# Binder variants against a RelE/ParE family toxin

The target was a bacterial RelE/ParE family toxin from a type II toxin-antitoxin system.

Target sequence: MKSYKVVYKKEAIKFIKIHKLEGTKFFRAFEEISKDITKINLYDIKDYHTSEIGDFFRLRIGKYRAIFKIDKNIIIILVLDIGSRGDIYKK

Starting minibinder sequence: EEVFYIGVDANSSPEEIAASLVKYVEWAKRRGMSSRDIFDVSLAVLFRDADDDAPPEDDFKRVDEVLRFAAKSKGLKPSNRKAVYAAFREFVQ

Backbone model:
């Protein structure tokens, strides 16, 4: 079984730096999934698929969500963003 | 380091969200973000804000509505989902 590489985009890295405990939960989840992609079924993941954008996935842990993509051709899990609903509102 | 928010509040209409999205895309272009990154991050934020309890198709309908308002602000009226995403890809370039 092939192991995926997990790549975190800048916004996801920012979350992990700010929210150490919650970030560790996402980090561990992606490490488990990367080593055995069938483990995706053990997590609260919603699958968004269209021919126009491919597959986007949302992993929920508590009040936080990670949005990620899986690229099977280069064997990468790309974590685009992690946050909560509405936490992009400033101040 | 600058931080941009697409967001409005949790009660924001799709039209209000679209206006914020247009501003985000314009900001991201000025910062030199790649078209691929602008597209992916924009969609990630929209799907992250989706209702956890809704089936995925409801989330797609909401995202479609937001993207249609963004297209309308540019003088376009895409007729189907394929055209909606094509218009947005063109906008982010």
């Amino acid at each position: 079984m092939k192991s995926y590489k997990v790549v975190y985009k800048k916004e996801a890295i920012k979350f992990i730096k700010i929210h150490k405990l919650e970030g560790t939960k996402f980090f561990r989840a992606f490490e488990e999934i990367s080593k055995d992609i069938t483990k995706i079924n053990l997590y609260d993941i919603k699958d968004y698929h269209t021919s126009e954008i491919g597959d986007f996935f949302r992993l929920r842990i508590g009040k936080y969500r990670a949005i990620f993509k899986i690229d099977k051709n280069i064997i990468i899990i790309l974590v685009l963003d992690i946050g909560s609903r509405g936490d992009i509102y400033k101040k | 380091e600058e931080v941009f928010y697409i967001g409005v509040d949790a009660n924001s209409s799709p039209e209000e969200i679209a206006a914020s999205l247009v501003k985000y895309v314009e900001w991201a272009k000025r910062r030199g973000m790649s078209s691929r990154d602008i597209f992916d991050v924009s969609l990630a934020v929209l799907f992250r804000d989706a209702d956890d309890d809704a089936p995925p198709e409801d989330d797609f309908k909401r995202v479609d509505e937001v993207l249609r308002f963004a297209a309308k602000s540019k003088g376009l009226k895409p007729s189907n989902r394929k055209a909606v995403y094509a218009a947005f890809r063109e906008f982010v370039q």

None of these binders was made or assayed, so all structures and binding effects are predictions.

## Trial 1: F47Y, K82H, R89N

Together, the binder replacements F47Y, K82H and R89N ranked far worse than the starting design, which remained the baseline. Binder Phe47 had rested against target Tyr48 and Ile53, while binder Arg89 hydrogen-bonded to the backbone of target Glu52, which binder Lys82 only grazed. Burying a tyrosine hydroxyl or shortening the arginine may have been costly, but no reliable complex emerged to check either idea.

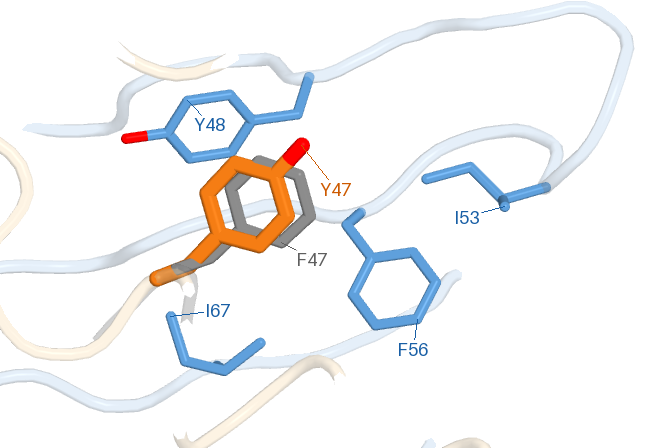
F47Y is overlaid on the baseline pose, with the old side chain gray, the new one orange, and target Tyr48, Ile53, Phe56 and Ile67 blue. These views use one predicted model apiece and draw its polar contacts as dashes; a bond that most other predictions lack is treated as absent in the text.

## Trial 2: I6T, Y85T

With I6T and Y85T, predicted affinity decreased sharply. Binder Tyr85 had lain against target Glu52 and Ile53, whereas binder Ile6 scarcely reached target Ile88. The variant could not be placed reliably, but threonine probably covered too little of the surface that the aromatic ring had occupied.

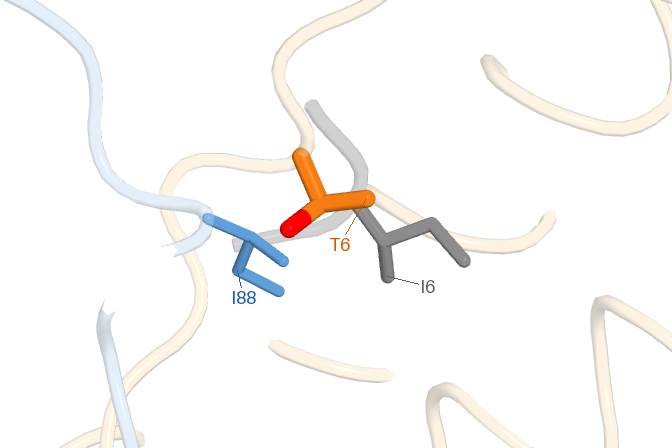
I6T is overlaid on the baseline pose near target Ile88.

## Trial 3: Y5V, A54G

The calculation strongly disfavored Y5V with A54G. Binder Tyr5 had contacted target Ile88 and Lys90, and the backbone of binder Ala54 had hydrogen-bonded to target Lys46. Valine offers less reach and glycine can loosen a loop, although the new contacts were too uncertain to confirm either effect.

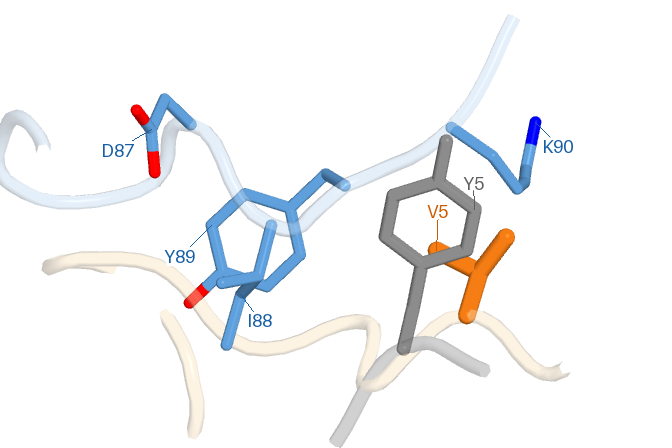
Y5V is overlaid on the baseline pose beside target Ile88, Tyr89 and Lys90.

## Trial 4: D9L, D52E

Computed binding went down steeply with D9L and D52E. Binder Asp9 had no steady partner, but binder Asp52 had formed salt bridges with target Arg58, Arg60 and Arg65. Glutamate keeps the charge while adding a methylene, so a misplaced carboxylate was a plausible cause. No dependable geometry was obtained.

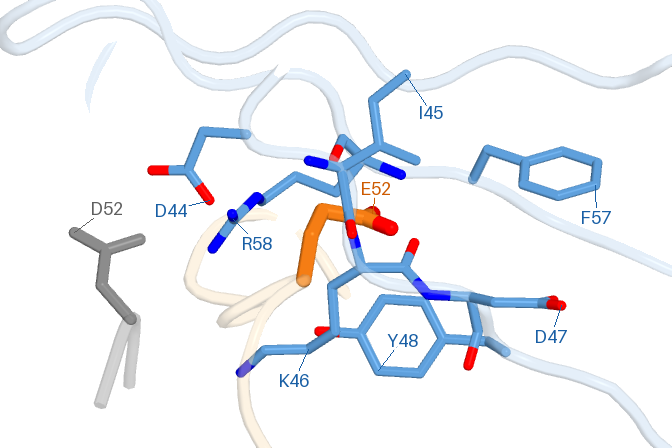
D52E is overlaid on the baseline pose near target Lys46, Tyr48 and Arg58.

## Trial 5: V3E, Y85W

The pair V3E and Y85W ranked better and became the baseline. Binder Val3 had lacked a steady contact, whereas Glu3 reached target Lys90. In helix 4, binder Trp85 kept tyrosine's contacts with target Glu52 and Ile53. Elsewhere, binder Trp27 met target Lys91, and binder Asp40 switched its salt bridge from target Lys69 to Lys9. The broader ring, an acid near the target's lysine-rich tail, or both may have helped.

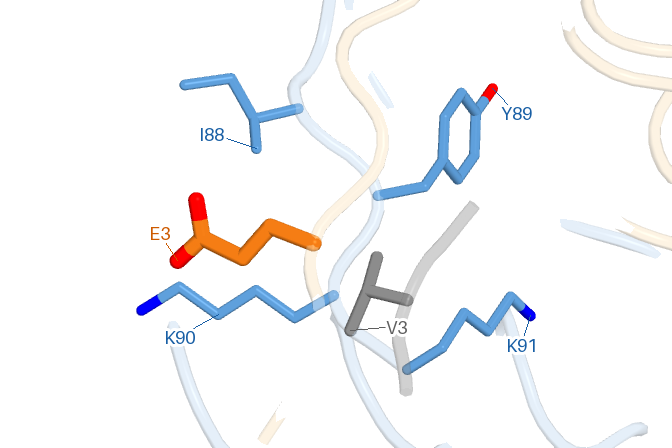
V3E is shown with target Ile88, Tyr89, Lys90 and Lys91.

## Trial 6: V41A, D49L, W85Y

Combining V41A, D49L and the reversal W85Y greatly decreased predicted affinity. Binder Val41 had touched target Glu11 and Tyr89, binder Asp49 had held target Arg85 through packing and a backbone hydrogen bond, and binder Trp85 had covered target Glu52 and Ile53. With several sites altered and no trustworthy complex, the cause could not be assigned.

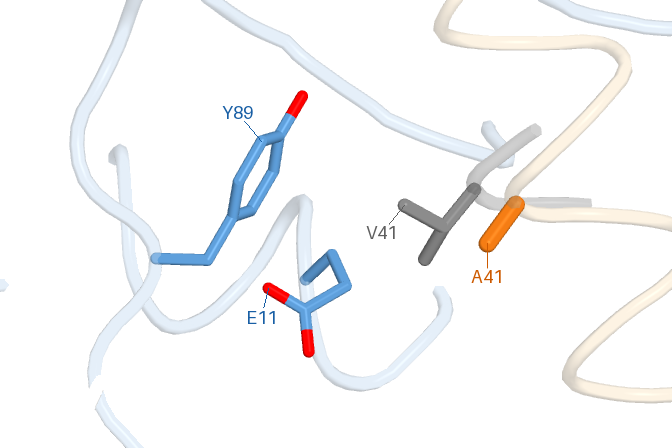
V41A is overlaid on the baseline pose beside target Glu11 and Tyr89.

## Trial 7: I6M, D49L, W85Y

The set I6M, D49L and W85Y ranked far worse. Binder Ile6 had leaned on target Tyr89, and the variant's own contacts were unresolved. This trial shared D49L and W85Y with the previous one, which cast suspicion on those replacements without separating them.

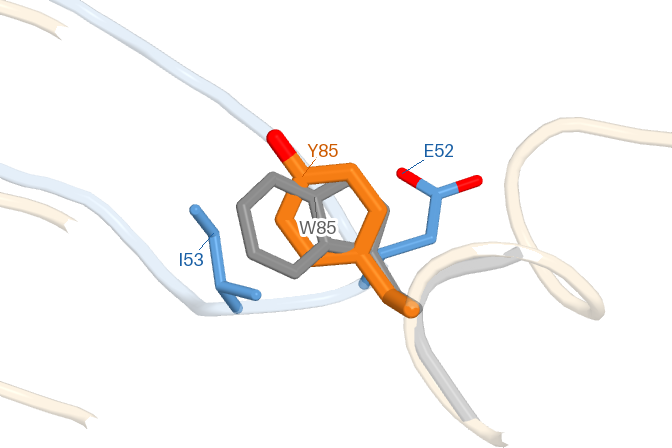
W85Y is overlaid on the baseline pose beside target Glu52 and Ile53.

## Trial 8: R48H, D52Q

R48H with D52Q was heavily disfavored by the calculation. Binder Arg48, in helix 2, had formed a salt bridge with target Asp81 and hydrogen bonds to target Tyr89 and the Ser84 backbone. Histidine is shorter and mostly neutral, while glutamine removes the charge facing the target's arginine cluster. Both ionic anchors were probably weakened, though no clear binding arrangement emerged.

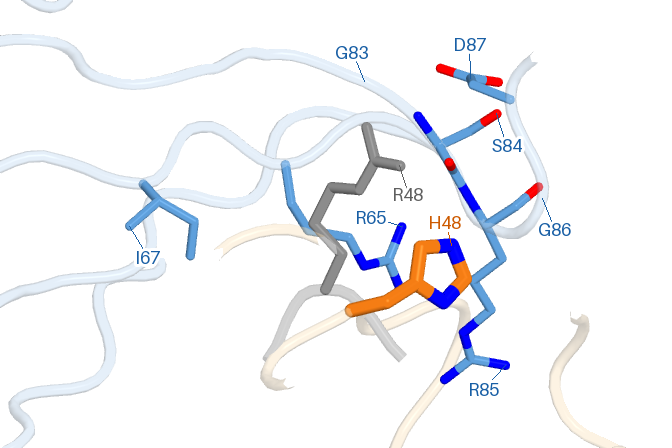
R48H is overlaid on the baseline pose near target Arg65, Ile67, Gly83 and Ser84.

## Trial 9: Y5I, D49A, P56D

After Y5I, D49A and P56D, computed binding went far down. Binder Tyr5 had contacted target Ile88, binder Asp49 had met target Arg85, and binder Pro56 had nestled against target Lys46 and Tyr48. Smaller side chains and the loss of proline's nonpolar ring may have eroded this packing, but the variant's placement was uncertain.

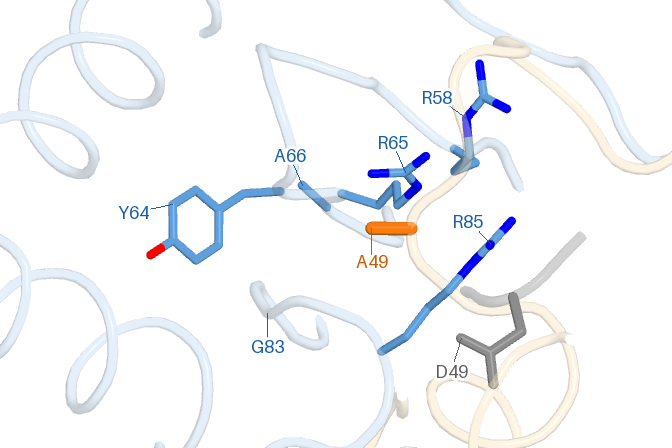
D49A is overlaid on the baseline pose near target Arg58, Arg65 and Arg85.

## Trial 10: R48N, A54F, K82I

A variant carrying R48N, A54F and K82I ranked worse. Binder Asn48 hydrogen-bonded to target Tyr89 and the Gly83 backbone but lacked arginine's salt bridge to target Asp81. Binder Phe54 kept the backbone bond to target Lys46, and binder Ile82 made fuller contact with target Glu52 than lysine had. The lost charge pair plausibly outweighed the added packing.

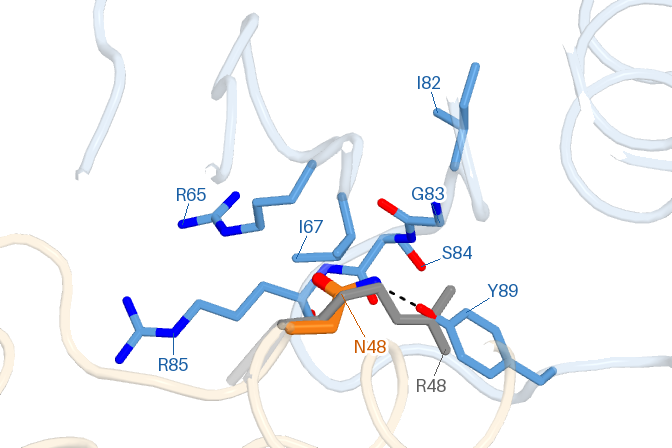
R48N is shown with target Arg65, Gly83, Ser84 and Tyr89.

## Trial 11: D52E, R89H

Predicted affinity decreased greatly with D52E and R89H. Binder His89 preserved the hydrogen bond to the target Glu52 backbone. Binder Glu52, however, paired with target Arg85 instead of Arg58, Arg60 and Arg65, and the binder shifted on the target. Alongside trial 4, this suggested that the arginine cluster suited aspartate's shorter reach, although D52E was never tried alone.

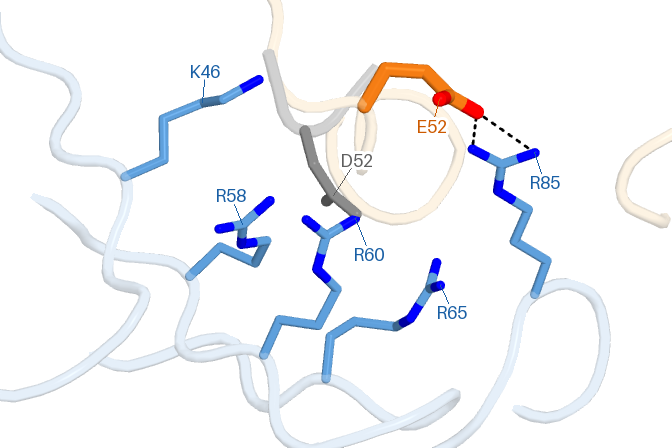
D52E is shown with target Arg58, Arg60, Arg65 and Arg85.

## Trial 12: D40Y, D59W, R81Y

The aromatic replacements D40Y, D59W and R81Y ranked far worse. Binder Asp40 and Asp59 had formed salt bridges with target Lys9 and Lys46, respectively, and the latter acid also hydrogen-bonded to target Tyr48. Binder Arg81 had only brushed target Glu52. No reliable complex was found, perhaps because bulky neutral rings had displaced compact acids facing lysines.

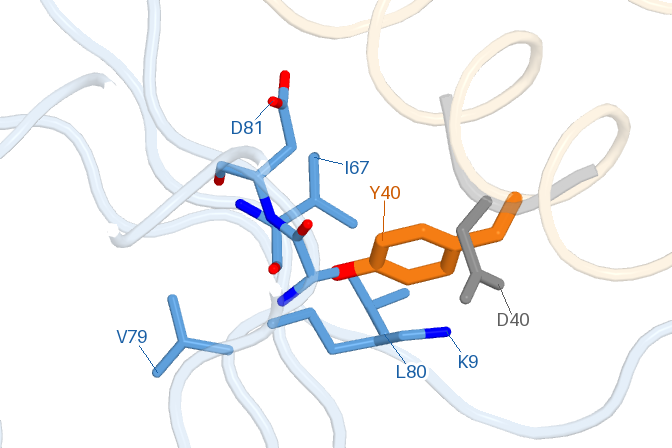
D40Y is overlaid on the baseline pose near target Lys9, Ile67 and Leu80.

## Trial 13: I6M, V41A, D49L

With I6M, V41A and D49L, computed binding went up greatly, and this variant became the baseline. Binder position 6 traded its contact with target Tyr89 for packing and a backbone-to-backbone hydrogen bond with target Ile88. Binder Leu49 also met that isoleucine while keeping its backbone bond to target Arg85. Binder Ala41 gave up valine's contacts and merely skimmed target Lys90.

Elsewhere, binder Glu3 gained a salt bridge to target Lys14, and binder Ala10 paired backbones with target Arg85. Nonpolar packing around target Ile88 may have settled the target's tail, outweighing lost salt bridges to target Lys9 and Arg58 and the approach of binder Arg36 to the like-charged target Lys69.

Each replacement had appeared in trial 6 or 7 alongside W85Y. That pointed to the value of binder Trp85, though the three replacements might also have needed one another.

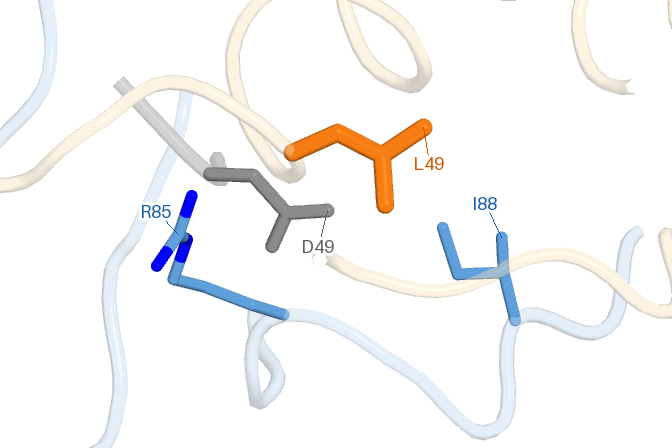
D49L is shown with target Arg85 and Ile88.

## Trial 14: A54D, F60M

The calculation disfavored A54D with F60M. Binder Phe60 had spanned target Tyr48, Thr50 and Ile53, whereas methionine reached only the tyrosine. Binder Asp54 retained the backbone bond to target Lys46. Reduced packing was a likely cause, but nearby contacts also changed: binder Asp51 gained a salt bridge to target Arg58, and binder Ala50 lost its hydrogen bond to target Arg85.

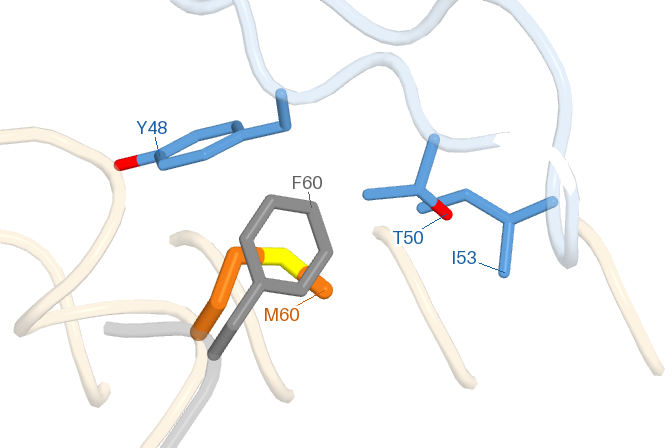
F60M is shown with target Tyr48, Thr50 and Ile53.

## Trial 15: E1W, D40F

E1W and D40F sharply decreased predicted affinity. Binder Glu1 had hardly reached target Lys91, but binder Asp40 had sat against target Phe56 and Leu80 and formed a salt bridge with target Lys69. The new geometry was unresolved. As in trial 12, an aromatic ring may have crowded this site while removing a useful charge.

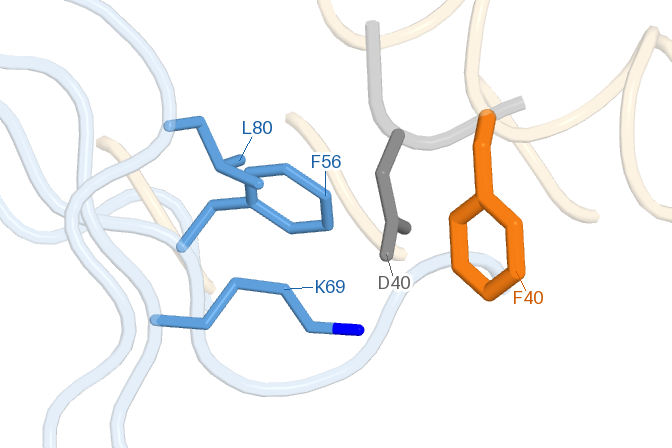
D40F is overlaid on the baseline pose beside target Phe56, Lys69 and Leu80.

## Trial 16: A10Y, A41Y, R48L

The combination A10Y, A41Y and R48L ranked far worse. Binder Arg48 had paired with target Asp81 and hydrogen-bonded to the backbones of target Ser84, Gly86 and Asp87, none of which a leucine side chain can do. The tyrosines might also have crowded target Arg85 and Lys90, but there was no dependable structure to inspect.

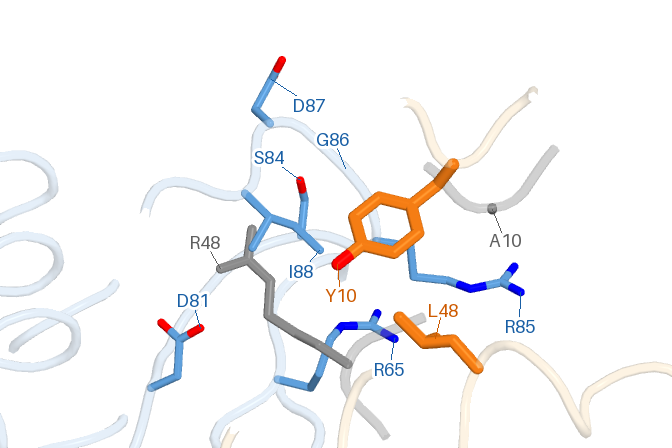
R48L and A10Y are overlaid on the baseline pose near target Asp81, Ser84, Arg85, Gly86 and Asp87.

## What the predictions favored

The best design came from trial 13. It carried V3E, I6M, V41A, D49L and Y85W and ranked far better than the start.

Final sequence: EEEFYMGVDANSSPEEIAASLVKYVEWAKRRGMSSRDIFDASLAVLFRLADDDAPPEDDFKRVDEVLRFAAKSKGLKPSNRKAVWAAFREFVQ

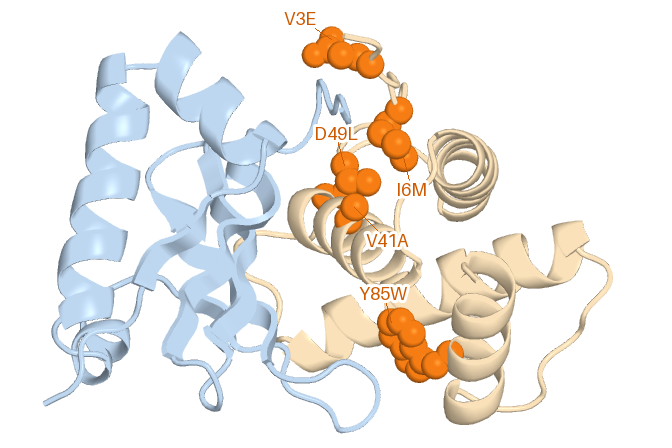
The final complex is shown with the target pale blue, the binder pale orange, and side chains that differ from the start as orange spheres.

The predictions favored compact acids facing the target's basic residues: binder Asp40 at target Lys69, binder Asp52 at the arginine cluster, and binder Asp59 at target Lys46. They also favored arginine at binder position 48, where it joined target Asp81 to the neighboring loop backbone.

Aromatic side chains at binder positions 47, 60 and 85 covered the patch around target Tyr48 and Ile53, with phenylalanine preferred at the first two and tryptophan at the last. Along the target's tail, the favored combination put binder Met6 and Leu49 against target Ile88, binder Glu3 near target lysines, and a small alanine at binder position 41.

Because replacements always came in groups, these individual preferences remained inferences. The calculation disfavored binders with aromatic bulk in place of the acids at 40 and 59, a longer or neutral side chain at 52, a shorter one at 48, or less aromatic surface at 5, 60 or 85.